The site on this Lacibacter lipoprotein poses a mixed chemical problem. Acidic side chains, glycines with exposed backbone and a few hydrophobic groups are spread over strands and loops, and a helical binder must accommodate them all at once. Every structure and outcome here is a model prediction, not an experimental result.

The target sequence is MKHLFLALIALAFVFTSCTKEANCIEGTIQWGGEPAADGLGWYLESEEFTKPVKLKNLSSTYQVDDLAVSACLLKTDEKYQCFCAEPLDVYSIKSIHKR

The starting binder, of 80 residues, is DEEIERIIRIIIRLIIIALNNVDDEELIRRAISTIRKKIRELLKRAKNEEEKQRIRSIKRRTYSIFKYIIELYRRRRQQQ

Here is the predicted structure of the unmutated complex.
Amino acid sequence: MKHLFLALIALAFVFTSCTKEANCIEGTIQWGGEPAADGLGWYLESEEFTKPVKLKNLSSTYQVDDLAVSACLLKTDEKYQCFCAEPLDVYSIKSIHKR
Amino acid sequence: DEEIERIIRIIIRLIIIALNNVDDEELIRRAISTIRKKIRELLKRAKNEEEKQRIRSIKRRTYSIFKYIIELYRRRRQQQ
Repeated sequence: MKHLFLALIALAFVFTSCTKEANCIEGTIQWGGEPAADGLGWYLESEEFTKPVKLKNLSSTYQVDDLAVSACLLKTDEKYQCFCAEPLDVYSIKSIHKR
Repeated sequence: DEEIERIIRIIIRLIIIALNNVDDEELIRRAISTIRKKIRELLKRAKNEEEKQRIRSIKRRTYSIFKYIIELYRRRRQQQ
């Protein structure tokens, strides 16, 4: 009985210890067309990703097409619906600076 | 650069295909996805800021055309 209870507590720790890991990458800010017309809006292009990296809440300071940046990102559970081959994963920006 | 011009011609061909098939959602989605990849290739090959500005202009014009294509697609869906 006590061993099963301890096992359940240990299993809960494993699940609750799953932390989001920031990914710090270099890339360029890209304009992917008007969101109201199902364009991508502002996204990050990087060699480390095969798909556009949809950005959540990009500051207007960084809304410059083809701007070189370094960014630390956190993957969210959100999907971005677009006129694209498949919905995009949405990333939040932990930090960003111009290169 | 001869490769840059070849890639631009591919983008134009994809636009024409999408324009001729505005009721084919999957084809439009594949075309614009491929075009985004081709624009990425162009930006990698650009040697200077002047070439990058040309590519950014092509990008803007291409996305304006696709806005129109998607509006036509939606109009046809609304008529059903």

The binder faces the site with its second and third helices. All changes are to the binder, and each mutant is built on the running best and compared with it.

## Mutant 1

Y63->L replaces a tyrosine of helix 3 that rests on target G32 and G33. The modelled interaction loses much of its strength. The mutant cannot be placed reliably on the target, so its contacts offer no explanation.

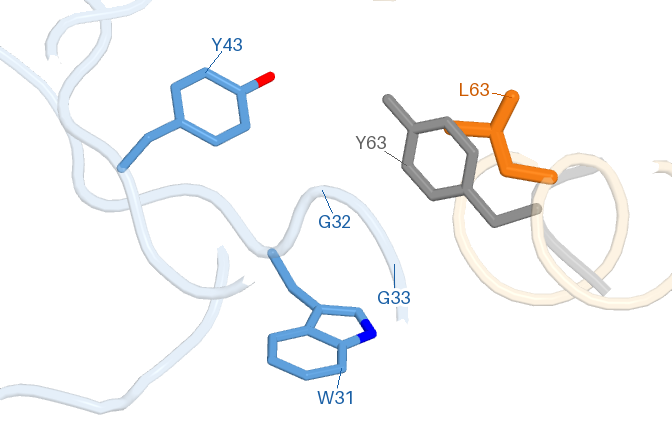
Y63->L, laid onto the earlier pose near target W31, G32 and G33, with the old side chain gray, the new one orange and target residues blue. Only one of the repeated predictions is pictured each time, with dashes for its possible hydrogen bonds; the text counts only contacts that most of the models share.

## Mutant 2

L43->M alters a leucine of helix 2 that lies against target D66. Predicted affinity falls. The binding geometry becomes uncertain; the more flexible methionine may simply offer nothing extra to this polar surface.

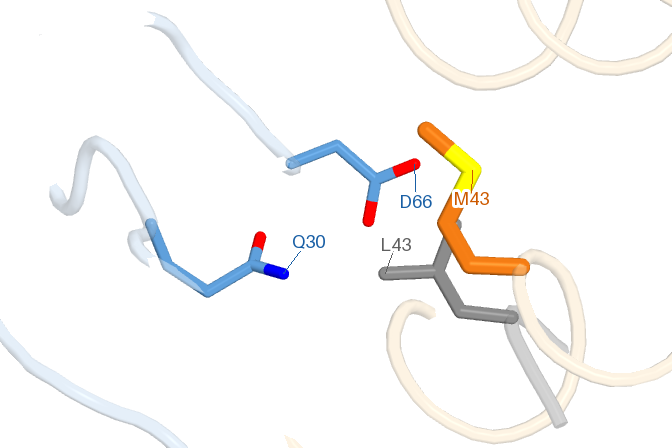
L43->M beside target Q30 and D66.

## Mutant 3

R29->Y removes an arginine of helix 2 that hydrogen-bonds to the backbone of target C82 and C84 and leans on F83 and C84. Computed binding worsens. No dependable pose emerges, but tyrosine probably cannot reproduce the guanidinium group's array of hydrogen-bond donors.

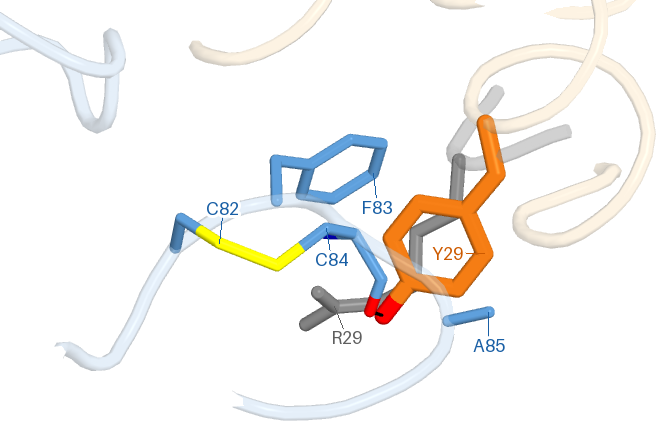
R29->Y beside the target loop from C82 to A85.

## Mutant 4

K67->A shortens a lysine of helix 3 that presses against target A37. The mutant is predicted to bind far more tightly and becomes the running best. Alanine only grazes A37, while binder R40 gains a hydrogen bond to the backbone of target F49 and binder I70 meets target D38. Removing a bulky side chain may let both helices settle more favorably.

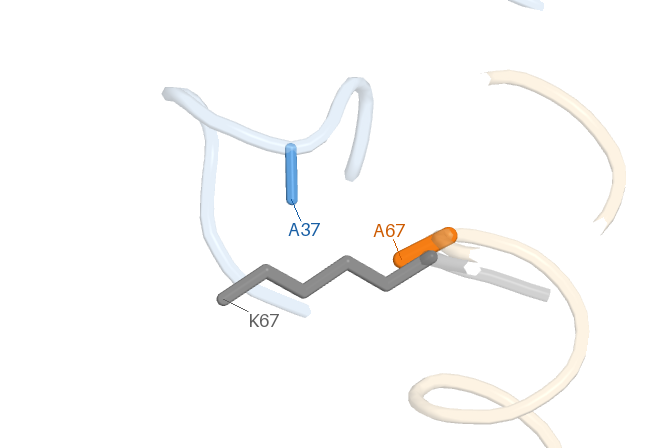
K67->A beside target A37.

## Mutant 5

R36->K + L43->Y alters helix 2, where R36 hydrogen-bonds to the backbone of target G32 and rests on L40, and L43 now only brushes target Q30 and D66. The prediction is a large setback. K36 merely skims target Y43 and P52, while the new tyrosine hydrogen-bonds to target D65 and contacts D66. Binder S33 loses its bond to the backbone of target A85, and binder R40 its bonds to S46 and F49. The helix seems to shift, though neither change can be blamed alone.

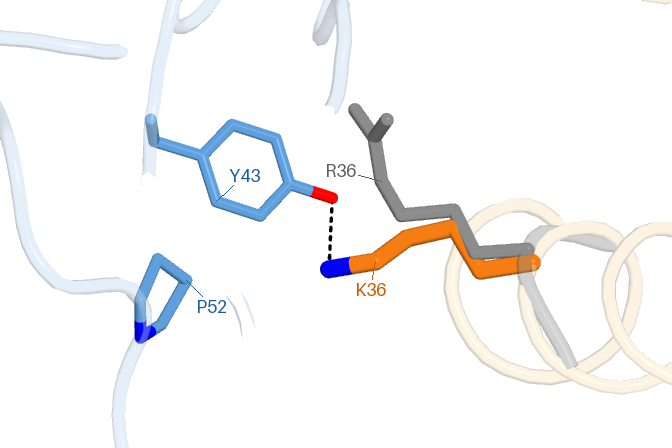
R36->K near target Y43 and P52, with the old binder laid onto the new pose.

## Mutant 6

R56->K + A67->N changes helix 3, where R56 contacts target D65 and forms a salt bridge with D66, and A67 grazes target A37. The mutant is expected to associate far less readily. Its placement is unresolved. Lysine may bridge less well, or asparagine may restore unwelcome bulk; the pair cannot distinguish these.

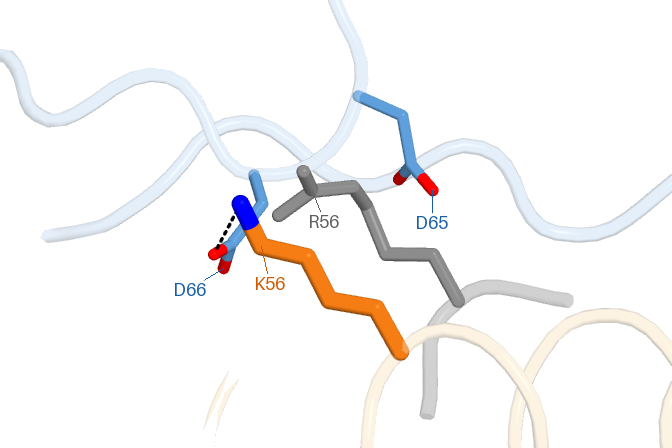
R56->K beside target D65 and D66.

## Mutant 7

R40->E + K59->L replaces two basic residues. R40 pairs with target E45 and bonds to the backbone of S46 and F49; K59 pairs with target D65 and bonds to Q30 and the W31 backbone. The modelled interaction weakens sharply. No trustworthy pose is found, plausibly because both salt bridges are sacrificed and a carboxylate is introduced near E45.

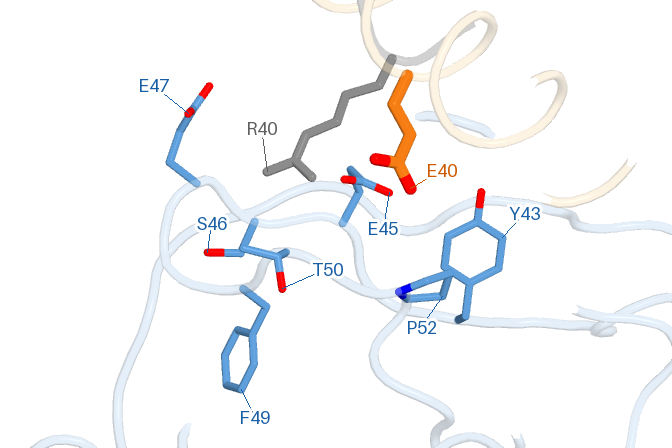
R40->E, laid onto the earlier pose near target E45, S46 and F49.

## Mutant 8

Y63->L returns, now in the presence of A67, with the tyrosine still lying on target G32 and G33. Predicted affinity rises, and the change is carried forward. Leucine covers target W31 as well as both glycines, although binder E25 loses contact with target F83. The only difference from mutant 1 is at position 67, one helical turn away, so leucine may fit only once the lysine is gone.

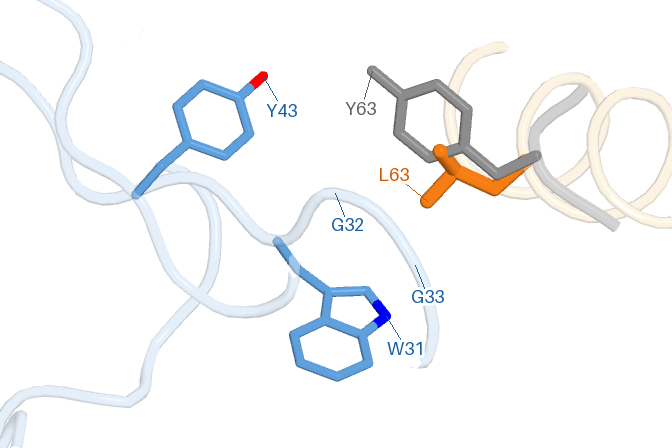
Y63->L beside target W31, G32 and G33.

## Mutant 9

R29->E reverses the charge of the arginine bonded to the backbone of target C82 and C84. Computed binding worsens greatly. Glutamate still touches target F83 and C84 but makes neither hydrogen bond, and binder R40 releases target S46. A carboxylate cannot donate to backbone carbonyls, which probably accounts for the loss.

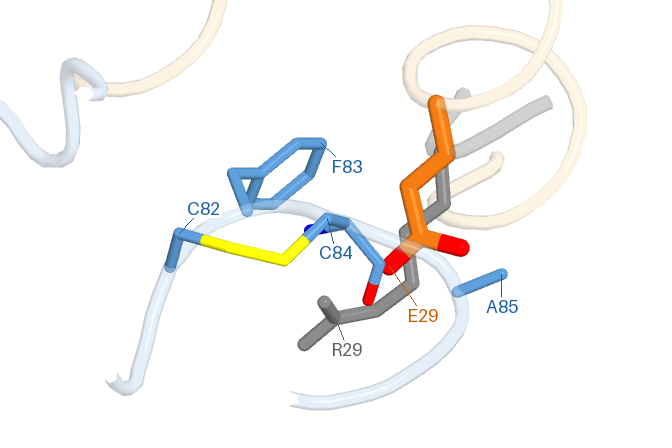
R29->E beside target C82, F83 and C84.

## Mutant 10

E25->A trims a glutamate of helix 2 that now only brushes target F83. Predicted binding is about as tight as before, and the running best stays. Alanine's contact is equally faint, suggesting that this side chain contributes little. Binder R36 moves from target G32 and L40 to Y43 and P52, and binder R29 loses its C82 bond, without evident net cost.

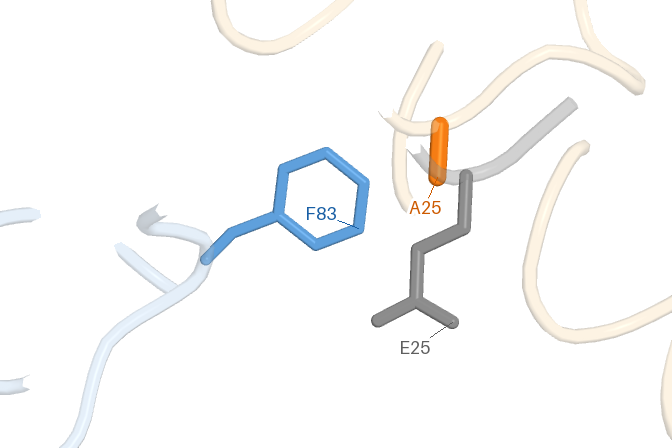
E25->A beside target F83.

## Mutant 11

R29->F puts an aromatic ring in place of the arginine that grips the backbone of target C82 and C84. The prediction is a setback. Phenylalanine lies against target F83, C84 and A85, and binder I32 reaches F83, but the arginine's hydrogen bonds vanish, as does binder R40's bond to target S46. Added nonpolar contact apparently does not repay them.

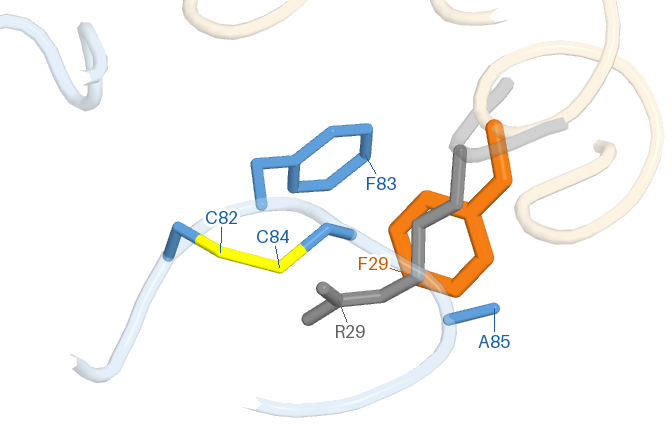
R29->F beside target F83, C84 and A85.

## Mutant 12

K44->I removes a salt bridge between helix 2 and target E47. The mutant is expected to associate about as readily as the running best, which is retained. Isoleucine finds no lasting partner, while binder I32 gains contact with target F83. The bridge may be too exposed to water to be worth much.

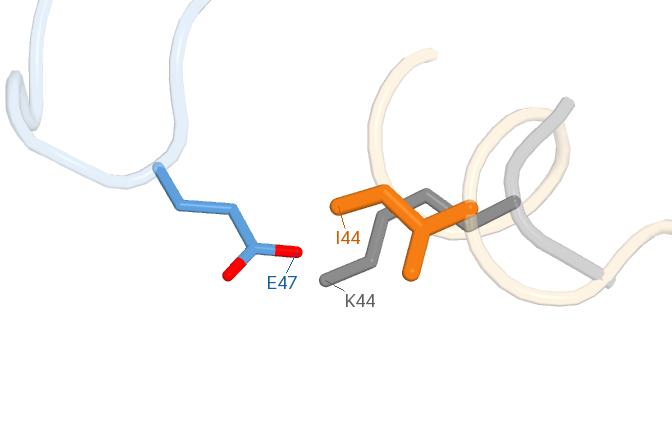
K44->I beside target E47.

## Mutant 13

S33->A + L63->A truncates a serine bonded to the backbone of target A85 and the leucine covering target W31, G32 and G33. The modelled interaction loses considerable strength. Neither alanine keeps a stable contact, and binder R36 leaves target G32 and L40 for Y43 and E45. The lost hydrogen bond, the uncovered surface or both could be responsible.

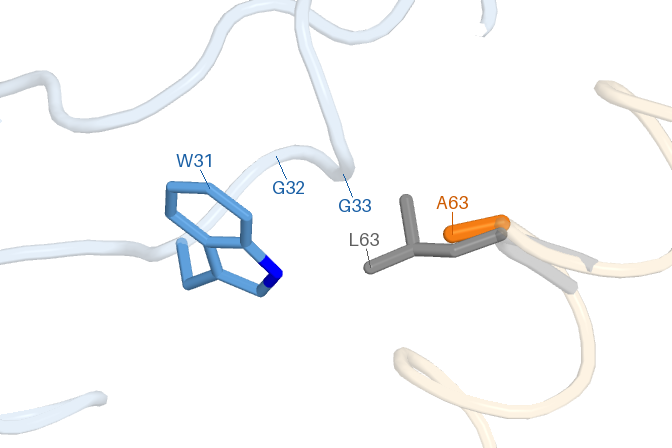
L63->A beside target W31, G32 and G33.

## Mutant 14

L43->R + I70->V changes a leucine touching target D66 and an isoleucine touching target D38 and F83. Predicted affinity increases, and both changes enter the running best. R43 lies along target Q30 and takes over the E45 salt bridge from binder R40. V70 keeps the isoleucine's partners, and binder E25 and I32 gain contact with F83. A cation plausibly suits this acidic neighborhood, but the valine may share the credit.

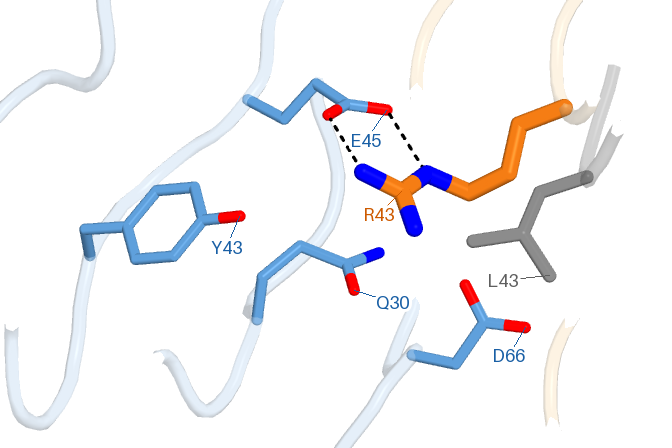
L43->R among target Q30, E45 and D66.

## Mutant 15

E26->T alters a residue of helix 2 with no persistent target contact. Computed binding holds steady, and the change is not kept. Threonine also stays clear of the target, which probably explains the indifference.

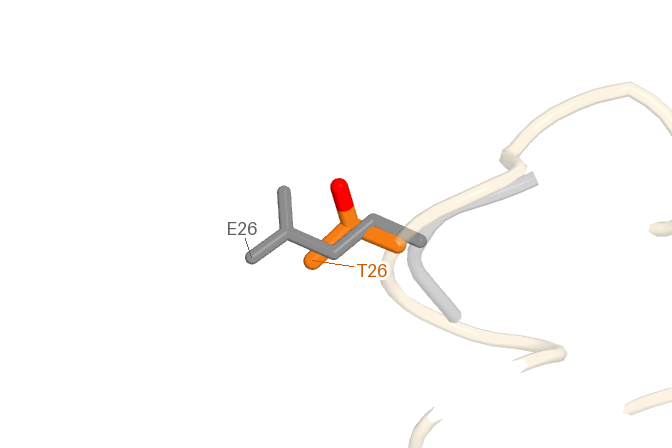
E26->T, with no target residue close enough to be drawn.

## Mutant 16

R43->E reverses the charge that lies along target Q30 and pairs with E45. Binding is predicted to be far looser. Glutamate hydrogen-bonds to Q30 but sits close to target D65 and D66. Binder R56 loses its bridge to D66, and binder R40 its bonds to target S46 and F49. Repulsion between like charges is the likely cause.

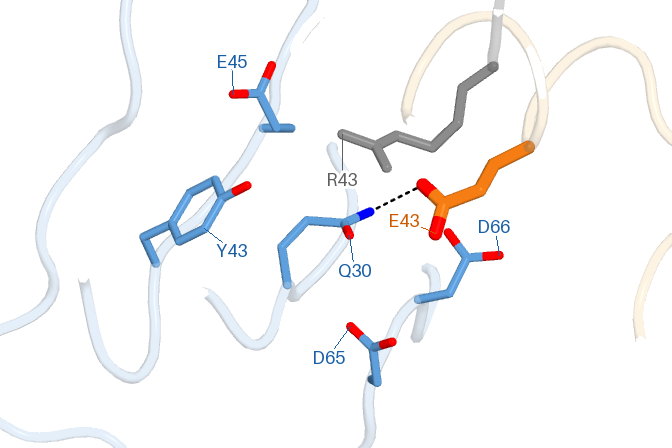
R43->E among target Q30, E45, D65 and D66.

## Mutant 17

R29->L + S33->V replaces the residues that hydrogen-bond to the backbone of target C82, C84 and A85. The predicted result is a setback. Leucine touches target F83 and C84, and valine touches C84, but their predecessors' bonds are gone. The changes are not separated, although the result agrees with every other replacement of R29.

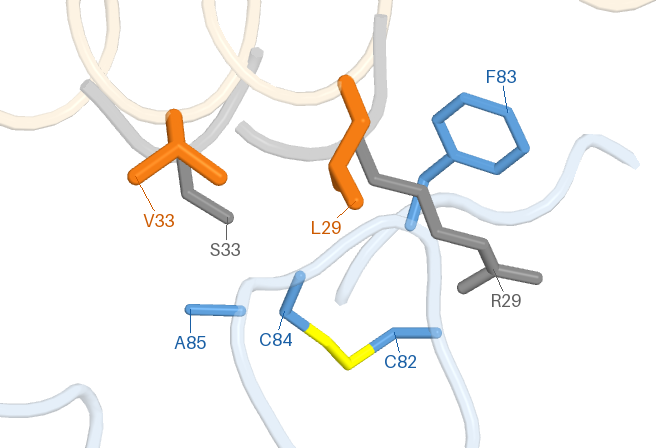
R29->L + S33->V beside the target loop from C82 to A85.

## The resulting design

The best design overall is mutant 14, which carries L43->R + Y63->L + K67->A + I70->V. It is predicted to bind far better than the starting binder, with a confidently modelled interface.

Its sequence is DEEIERIIRIIIRLIIIALNNVDDEELIRRAISTIRKKIRELRKRAKNEEEKQRIRSIKRRTLSIFAYIVELYRRRRQQQ

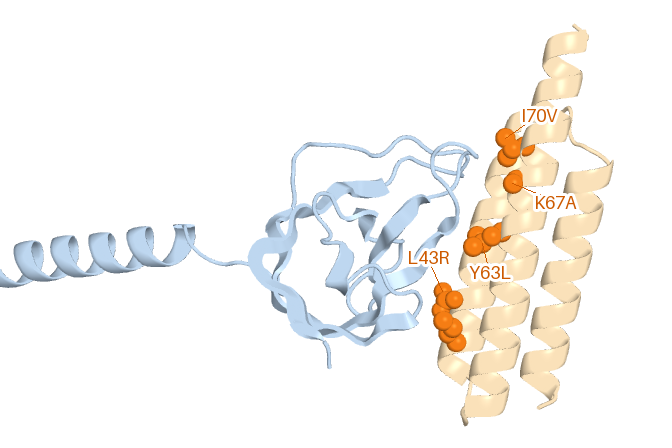
The final complex, with the target pale blue, the binder pale orange and the side chains that differ from the start as orange spheres.

The predictions favor a binder that offers hydrogen-bond donors to the target's exposed backbone and cations to its acids. Arginine at binder position 29, bonded to target C82 and C84, outperforms every alternative tried. Binder S33, R36 and R40 also bond to backbone, while R43, R56 and K59 pair with target E45, D66 and D65. These are worth retaining, although the evidence for most comes from paired changes.

On helix 3, the predictions favor alanine at 67 and, given that alanine, leucine at 63 over target W31 and the adjoining glycines. Binder I28, I32, V70 and Y73 provide a hydrophobic surface for target F83, while positions 25, 26 and 44 tolerate the changes tried. The features to avoid are a long side chain such as lysine at 67, an acid at 29 or 43, and nonpolar contact bought at the expense of hydrogen bonds to the target's C82 to A85 loop.